# Side chains at the interface with a polyketide cyclase

The target is a polyketide cyclase from Streptosporangiaceae, possibly one domain of the full protein.

Target sequence: MPELSTSVTVAAQPDAVWAFLRDFNGVGDWHPAMPSSVIEEGCEPDEVGAVRRYAMPDGTLLRERLTAFSDDDRRYSYAIVETTLPLREGSGTIAVDTAPPGGGATITWSVSFLCPPEAERHLEDFMRNVVFGTGMVVLGARFQ

Starting minibinder: KLEEIEEKIKEINKELAEELAEKQKGKSKEEQKKIKKEVVKKHGKAAKKYLDNLLEKGEITEKEFFELMLLFPFPLFPKAFQKLLKQ

Computed backbone of the complex, before any changes:
Amino acid sequence: MPELSTSVTVAAQPDAVWAFLRDFNGVGDWHPAMPSSVIEEGCEPDEVGAVRRYAMPDGTLLRERLTAFSDDDRRYSYAIVETTLPLREGSGTIAVDTAPPGGGATITWSVSFLCPPEAERHLEDFMRNVVFGTGMVVLGARFQ
Amino acid sequence: KLEEIEEKIKEINKELAEELAEKQKGKSKEEQKKIKKEVVKKHGKAAKKYLDNLLEKGEITEKEFFELMLLFPFPLFPKAFQKLLKQ
Repeated sequence: MPELSTSVTVAAQPDAVWAFLRDFNGVGDWHPAMPSSVIEEGCEPDEVGAVRRYAMPDGTLLRERLTAFSDDDRRYSYAIVETTLPLREGSGTIAVDTAPPGGGATITWSVSFLCPPEAERHLEDFMRNVVFGTGMVVLGARFQ
Repeated sequence: KLEEIEEKIKEINKELAEELAEKQKGKSKEEQKKIKKEVVKKHGKAAKKYLDNLLEKGEITEKEFFELMLLFPFPLFPKAFQKLLKQ
């Protein structure tokens, strides 16, 4: 079961970074690999239990439920509830911490998933090189 | 040879990410969505042209073509991934 994590340290203050990242429905606005999403059933994007659904033009489905949210801790977690991707289980956490020493912020994005063995290497490569490798560069450049 | 191609892809992805962050600075959420769509489309076309050329020249196999496509942030990832698993 792969568990992948990556971090980037930026000069912006943690509260400023978190104010941007706390929008569970906002990943598609900045992440190169993610399309736009909608929150189902009129929930708020900081409401535990809210589901974001990604609109894929090819009919691919990805629905993820917010499972934990804390402004005090500057983090949220989510889990896949339905997908047509070759994943059986999947979860993730986005966190913003104070960067020692001297201030700034460290952004950490972690994911864990179960998948068929034949898909594992390709999913790990995609997560490392695309999801983390482009997303974290965008955040690093954005919050220098 | 694959290492060189993978390093080129990492450079392309880095350029994409840096351009996106720079162009989105100070923009509204609606403008940021438009900018992302344009930047990703531009780099996606260039990346696909690069991989198509490598495949046509016989420098990569069809399986490698789909594996390398998974290293780009394209909206067509699910289709490419499904094709790779069928091979």

Every structure and binding outcome here comes from computation, with nothing measured.

## Helices 1 and 2

Problem 1. What does the swap E18L, in binder helix 1, do to the starting design?

Solution. Predicted affinity increases. Glu18 only grazes target Val137, whereas Leu18 rests against it. A nonpolar side chain probably suits this exposed valine better than a carboxylate, which prefers water. The swap is kept in the parent sequence, the best design so far, from which each step starts.

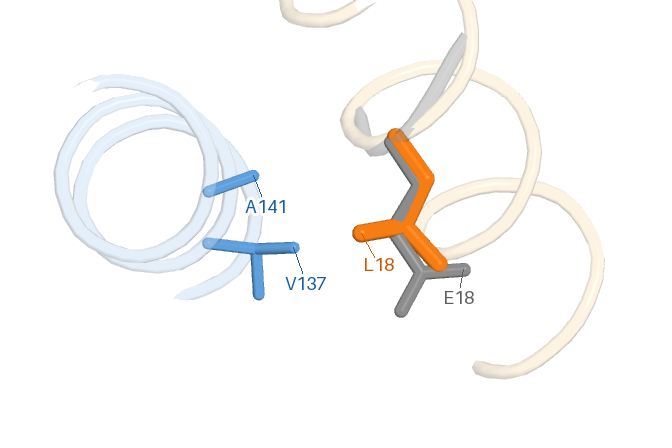
E18L beside target Val137 and Ala141, with the old side chain gray, the new one orange and target residues blue. These views use one predicted model apiece and draw its polar contacts as dashes; the text counts only contacts that most of the models share.

Problem 2. How does Q32M, in binder helix 2, compare with the parent sequence?

Solution. It is predicted to bind better. Gln32 hydrogen-bonds to target Arg142, while Met32 gives up that bond and lies against target Phe20 and Asp29. Covering an aromatic ring with a flexible, nonpolar chain appears to be worth more than the polar link. Met32 is carried forward.

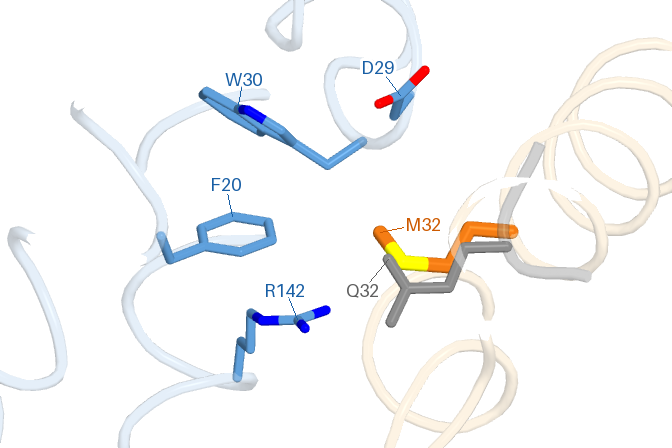
Q32M with target Phe20, Asp29, Trp30 and Arg142.

Problem 3. What follows from A17W, which puts a large ring in helix 1?

Solution. Predicted affinity decreases sharply. Ala17 sits against target Thr134 and Val137, and Trp17 extends to Gly133 and Val138 as well. However, binder Asn13 loses Thr134 and Leu18 loses Val137. The ring probably wedges apart two closely fitted helices, so alanine stays.

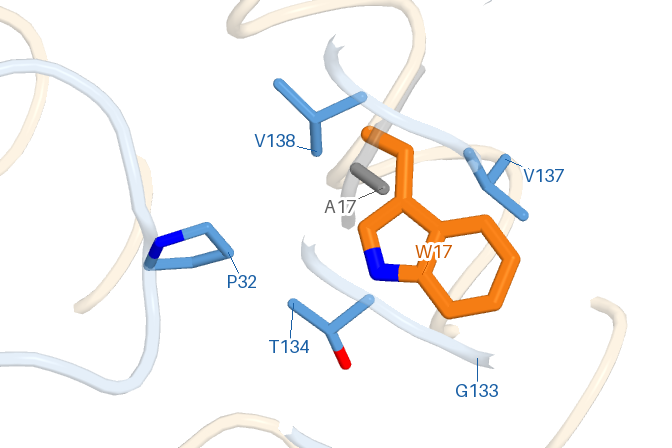
A17W with target Pro32, Gly133, Thr134, Val137 and Val138.

## Helices 2 to 4 and the loops

Problem 4. What is the effect of E67A in binder helix 3?

Solution. Predicted affinity is essentially unchanged. Glu67 forms a salt bridge with target Arg121 in the starting model, but in the parent sequence it only brushes Arg121 and His122. Ala67 has no lasting target contact, so the acid seems to contribute little. The swap is not adopted.

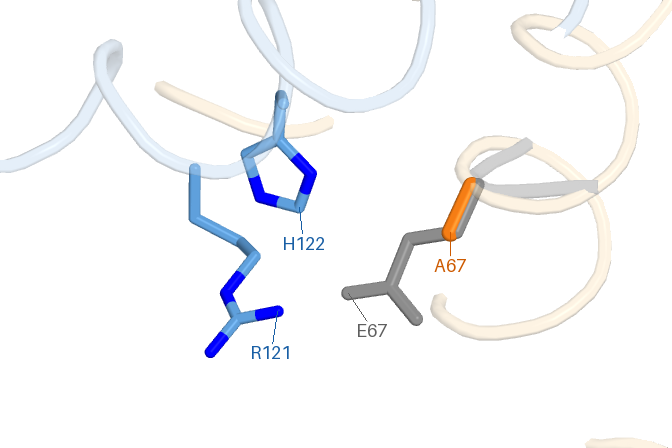
E67A near target Arg121 and His122.

Problem 5. This step combines K25M, in the loop after helix 1, with K36R, in helix 2. How does the pair fare?

Solution. It comes out level in the prediction. Met25 leans on target Arg142, which Lys25 hardly reaches. Lys36 hydrogen-bonds to the backbone of target Gly28, His31 and Met34, and Arg36 does likewise with Pro32 in place of Gly28. Arginine plausibly preserves lysine's role as a positive donor, though the two swaps could mask each other. Neither is kept.

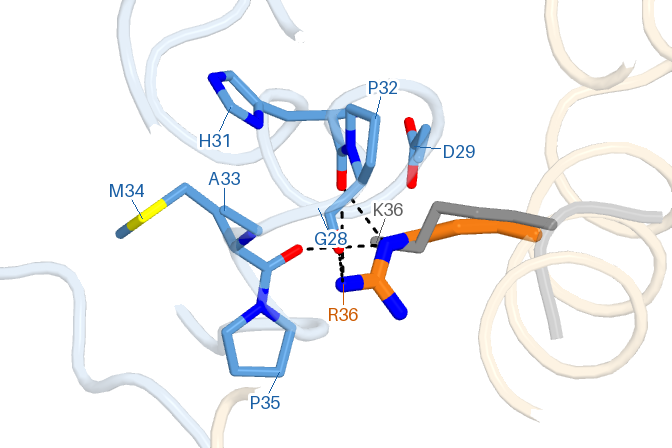
K36R beside target Gly28, Asp29 and the stretch from His31 to Pro35.

Problem 6. What happens with F77M in binder helix 4?

Solution. The design is predicted to bind about as well as before. Phe77 touches target Leu85 and Phe126, while Met77 holds only Phe126, and binder Phe81 slips off target Ala119. An aromatic ring seems unnecessary here if another sizeable nonpolar group replaces it. The parent sequence retains Phe77.

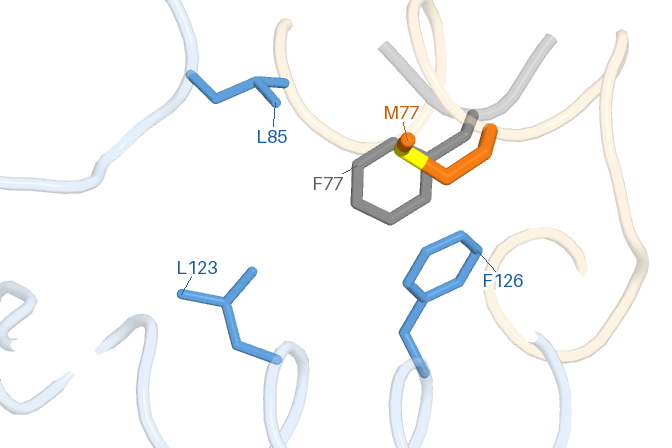
F77M with target Leu85, Leu123 and Phe126.

Problem 7. What does the loop swap K25T do on its own?

Solution. Predicted affinity holds steady. Lys25 skims target Ala141 and Arg142, and Thr25 skims only Arg142. Together with step 5, this suggests a peripheral position that is indifferent to length and charge. Lys25 remains.

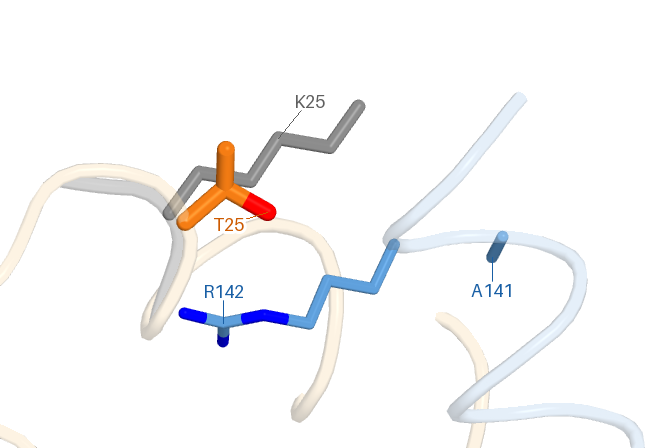
K25T near target Ala141 and Arg142.

Problem 8. F72H and L76Q both lie in the binder loop between helices 3 and 4. What is their joint effect?

Solution. The pair comes out ahead in the prediction. Phe72 is only faintly in touch with target Phe126 and Val130, and His72 with Val130. Neither Leu76 nor Gln76 engages the target steadily, so direct contacts do not explain the gain.

Elsewhere, binder Pro73 gains target Thr134, Glu67 gains His122 and Lys36 gains Trp30, while Phe81 loses Ala119. Making two little-used nonpolar side chains more polar may help the loop settle, but neither swap can be credited alone. Both join the parent sequence.

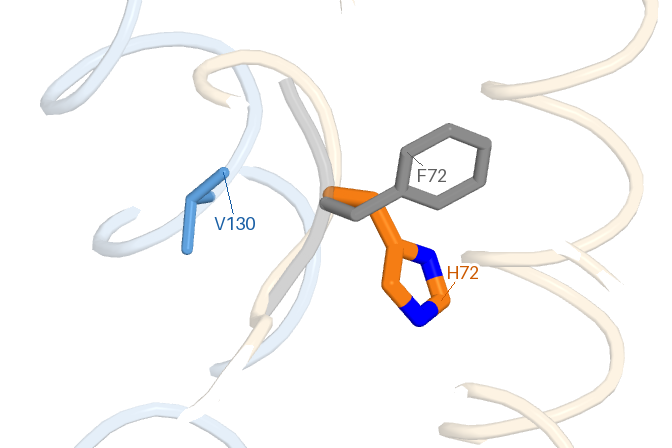
F72H beside target Val130.

## Around target Pro32 and Pro86

Problem 9. How does L16M, in binder helix 1, affect the design?

Solution. It is predicted to bind worse. Leu16 rests on target Pro32. Met16 keeps that contact and also reaches target Thr134, but binder Pro73 loses its own hold on Thr134. The longer, more flexible chain may disturb a fit that branched leucine already provides. Leu16 stays.

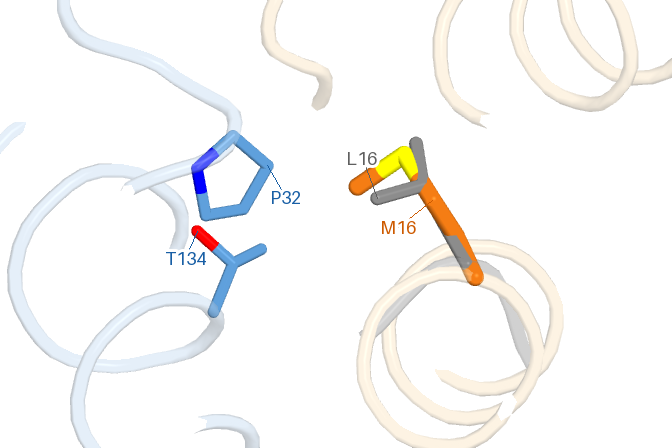
L16M with target Pro32 and Thr134.

Problem 10. What comes of F81R in binder helix 4?

Solution. Predicted affinity decreases. Phe81 nestles among target Pro86, His122, Leu123 and Phe126, whereas Arg81 finds no stable partner. Binder Phe77 also loses target Met56 and Phe126, and Pro78 shifts from Thr60 to Asp58. This largely nonpolar patch probably cannot accommodate the charge, loosening the neighbouring contacts too. The swap is dropped.

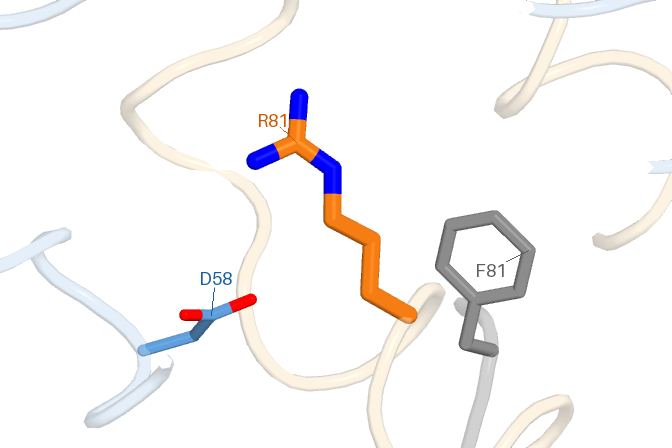
F81R near target Asp58, with the old binder laid onto the new pose.

Problem 11. This step pairs L20E, in helix 1, with P75M, in the loop before helix 4. Where does it land?

Solution. It comes out far behind in the prediction. Leu20 covers target Pro32, but Glu20 lies against Trp30 and Val138, placing an acid beside nonpolar groups. Binder Pro75 only grazes target Pro57, and Met75 makes no steady contact, though removing proline could relax the loop. Either swap could contribute, and both are discarded.

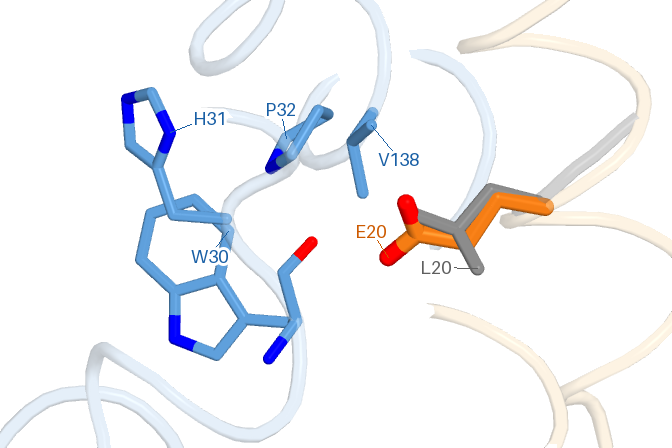
L20E with target Trp30, His31, Pro32 and Val138.

Problem 12. What does L20Q do alone at the same helix 1 position?

Solution. Predicted affinity decreases. Gln20 hydrogen-bonds to the backbone of target Trp30 but gives up leucine's contact with Pro32. Both polar replacements leave that proline, suggesting that nonpolar cover matters here. The larger loss in step 11 could reflect the charge, P75M or both. Leu20 is retained.

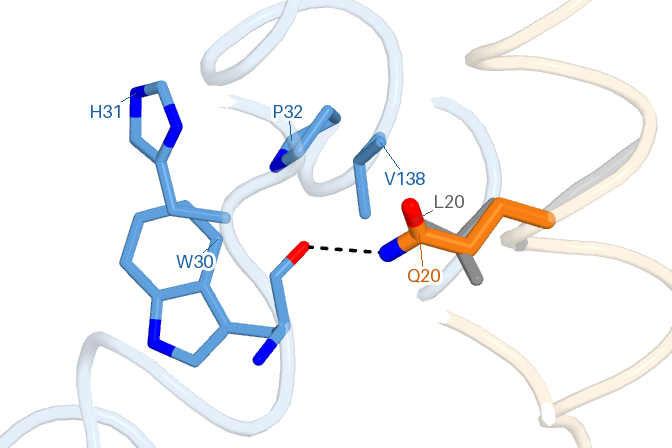
L20Q with target Trp30, His31, Pro32 and Val138.

Problem 13. What results from P73K, in the binder loop after helix 3?

Solution. The design is predicted to bind far worse. Pro73 fits between the target loop at Pro32 and Ala33 and the target helix at Val130 and Thr134. Lys73 holds none of these, although binder Phe74 picks up Ala33. The compact ring probably both fills this space and stiffens its own loop, which a long, charged chain cannot do. Pro73 stays.

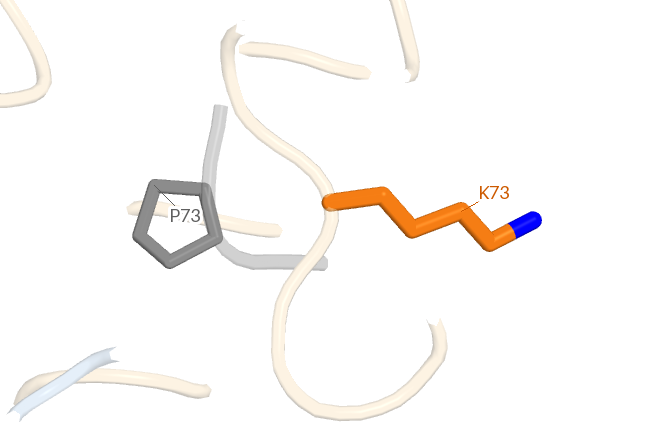
P73K, with the old binder laid onto the new pose and no target residue close enough to draw.

Problem 14. K36E reverses a charge in binder helix 2. What is the consequence?

Solution. Predicted affinity decreases steeply. Lys36 bonds to the backbone of target Gly28, His31 and Met34 and lies against Trp30, while Glu36 merely touches Pro32. Backbone carbonyl oxygens accept hydrogen bonds from lysine or arginine, but a carboxylate has none to donate and is probably repelled. The parent sequence keeps Lys36.

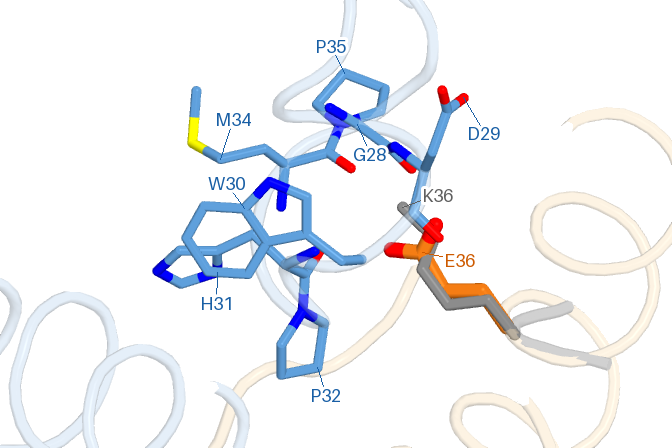
K36E among target Gly28 to Pro32, Met34 and Pro35.

## Helices 2 and 4

Problem 15. How does L85Q, near the end of binder helix 4, perform?

Solution. Predicted affinity barely moves. Binder Leu85 touches target Pro86, Glu118 and Ala119, and Gln85 keeps only Pro86. Meanwhile, binder Glu67 gains a hydrogen bond to target His122, and Leu71 meets Asp125. These gains may compensate, or this edge position may simply tolerate a polar group. The swap is not taken up.

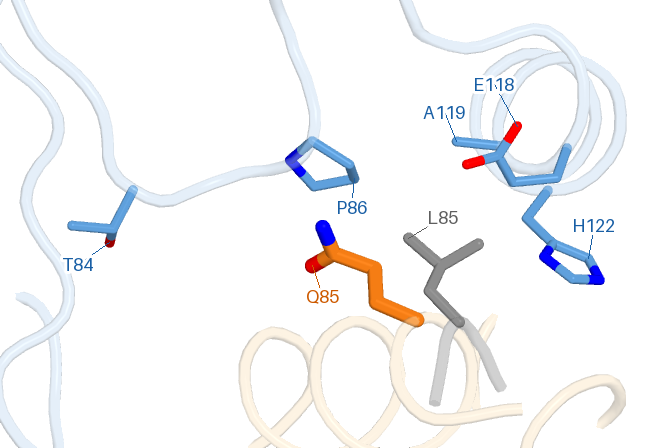
L85Q with target Thr84, Pro86, Glu118, Ala119 and His122.

Problem 16. What happens when K36Y, in helix 2, accompanies F77L, in helix 4?

Solution. The combination comes out behind in the prediction. Tyr36 spreads over target Asp29 to Pro32 and bonds to the backbone of His31, Pro32 and Met34. However, lysine's charge and its bond to Gly28 are gone, and binder Val40 loses Pro32. Leu77 keeps target Phe126 without phenylalanine's contacts to Met56 and Leu85.

Since Met77 is tolerated in step 6, suspicion leans toward Tyr36, but neither swap is tested alone. Both are set aside.

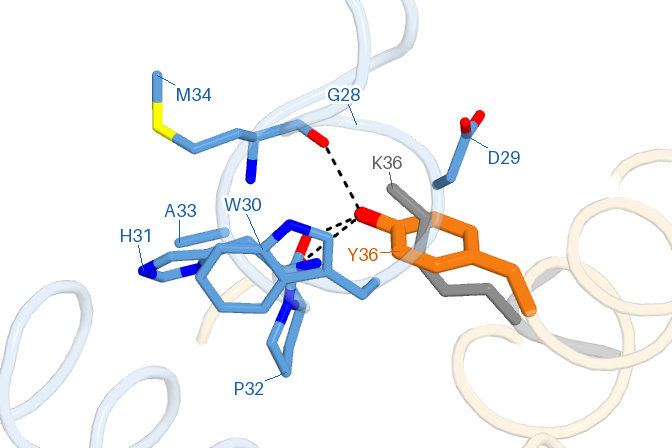
K36Y beside the target stretch from Gly28 to Met34.

Problem 17. What is the effect of M32Q, in helix 2, together with F77N, in helix 4?

Solution. The design is predicted to bind worse. In the parent sequence, Met32 lies against target Phe20, Asp29 and Arg142. Gln32 trades these contacts for a hydrogen bond to Arg142, which binder Gln24 also bonds to. Asn77 retains target Phe126 but loses Met56 and Leu85. Undoing step 2 probably accounts for some of the loss, leaving the share of Asn77 unknown. Neither swap is kept.

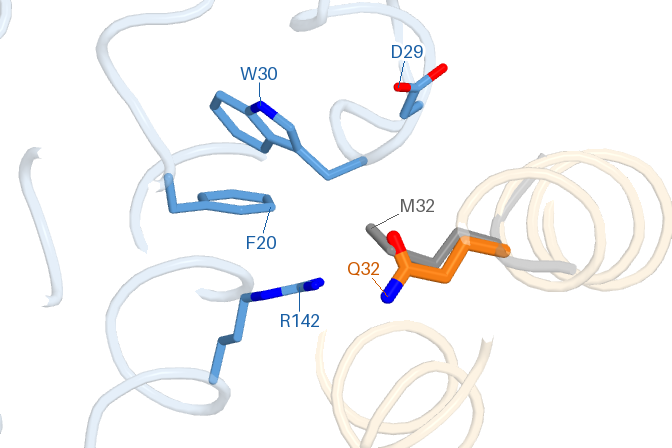
M32Q with target Phe20, Asp29, Trp30 and Arg142.

## The whole interface

The best design is the one from step 8, carrying E18L, Q32M, F72H and L76Q. It is predicted to bind far better than the starting design, and its interface is modelled with confidence.

Final sequence: KLEEIEEKIKEINKELALELAEKQKGKSKEEMKKIKKEVVKKHGKAAKKYLDNLLEKGEITEKEFFELMLLHPFPQFPKAFQKLLKQ

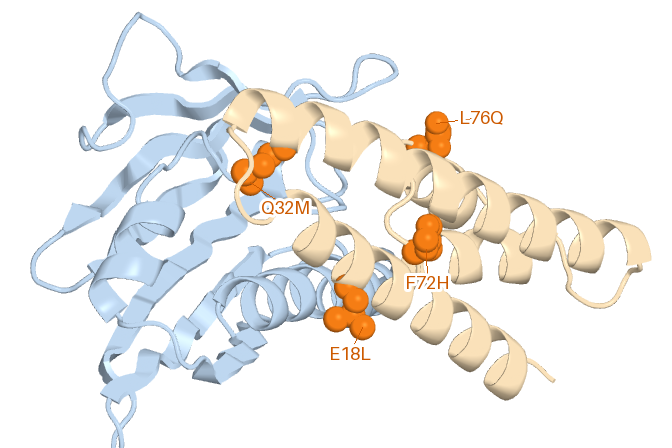
The final complex, with the target pale blue, the binder pale orange and side chains that differ from the start as orange spheres.

Around target Pro32, the predictions favor close nonpolar cover from binder Leu16, Leu20 and Pro73, with a positive hydrogen-bond donor such as Lys36 facing the nearby backbone. Against the target helix bearing Thr134 and Val137, they favor a small residue at binder position 17 and leucine at 18. Target Phe20 is suited by binder Met32, and the patch around target Pro86 and Phe126 by binder Phe81, with phenylalanine or methionine at 77.

Binder positions 25, 67 and 85 appear permissive, and the polar pair His72 and Gln76 is favored in the loop. The predictions argue against bulk at binder position 17, methionine at 16, polar groups at 20, an acid at 36 and long, positively charged side chains at 73 or 81.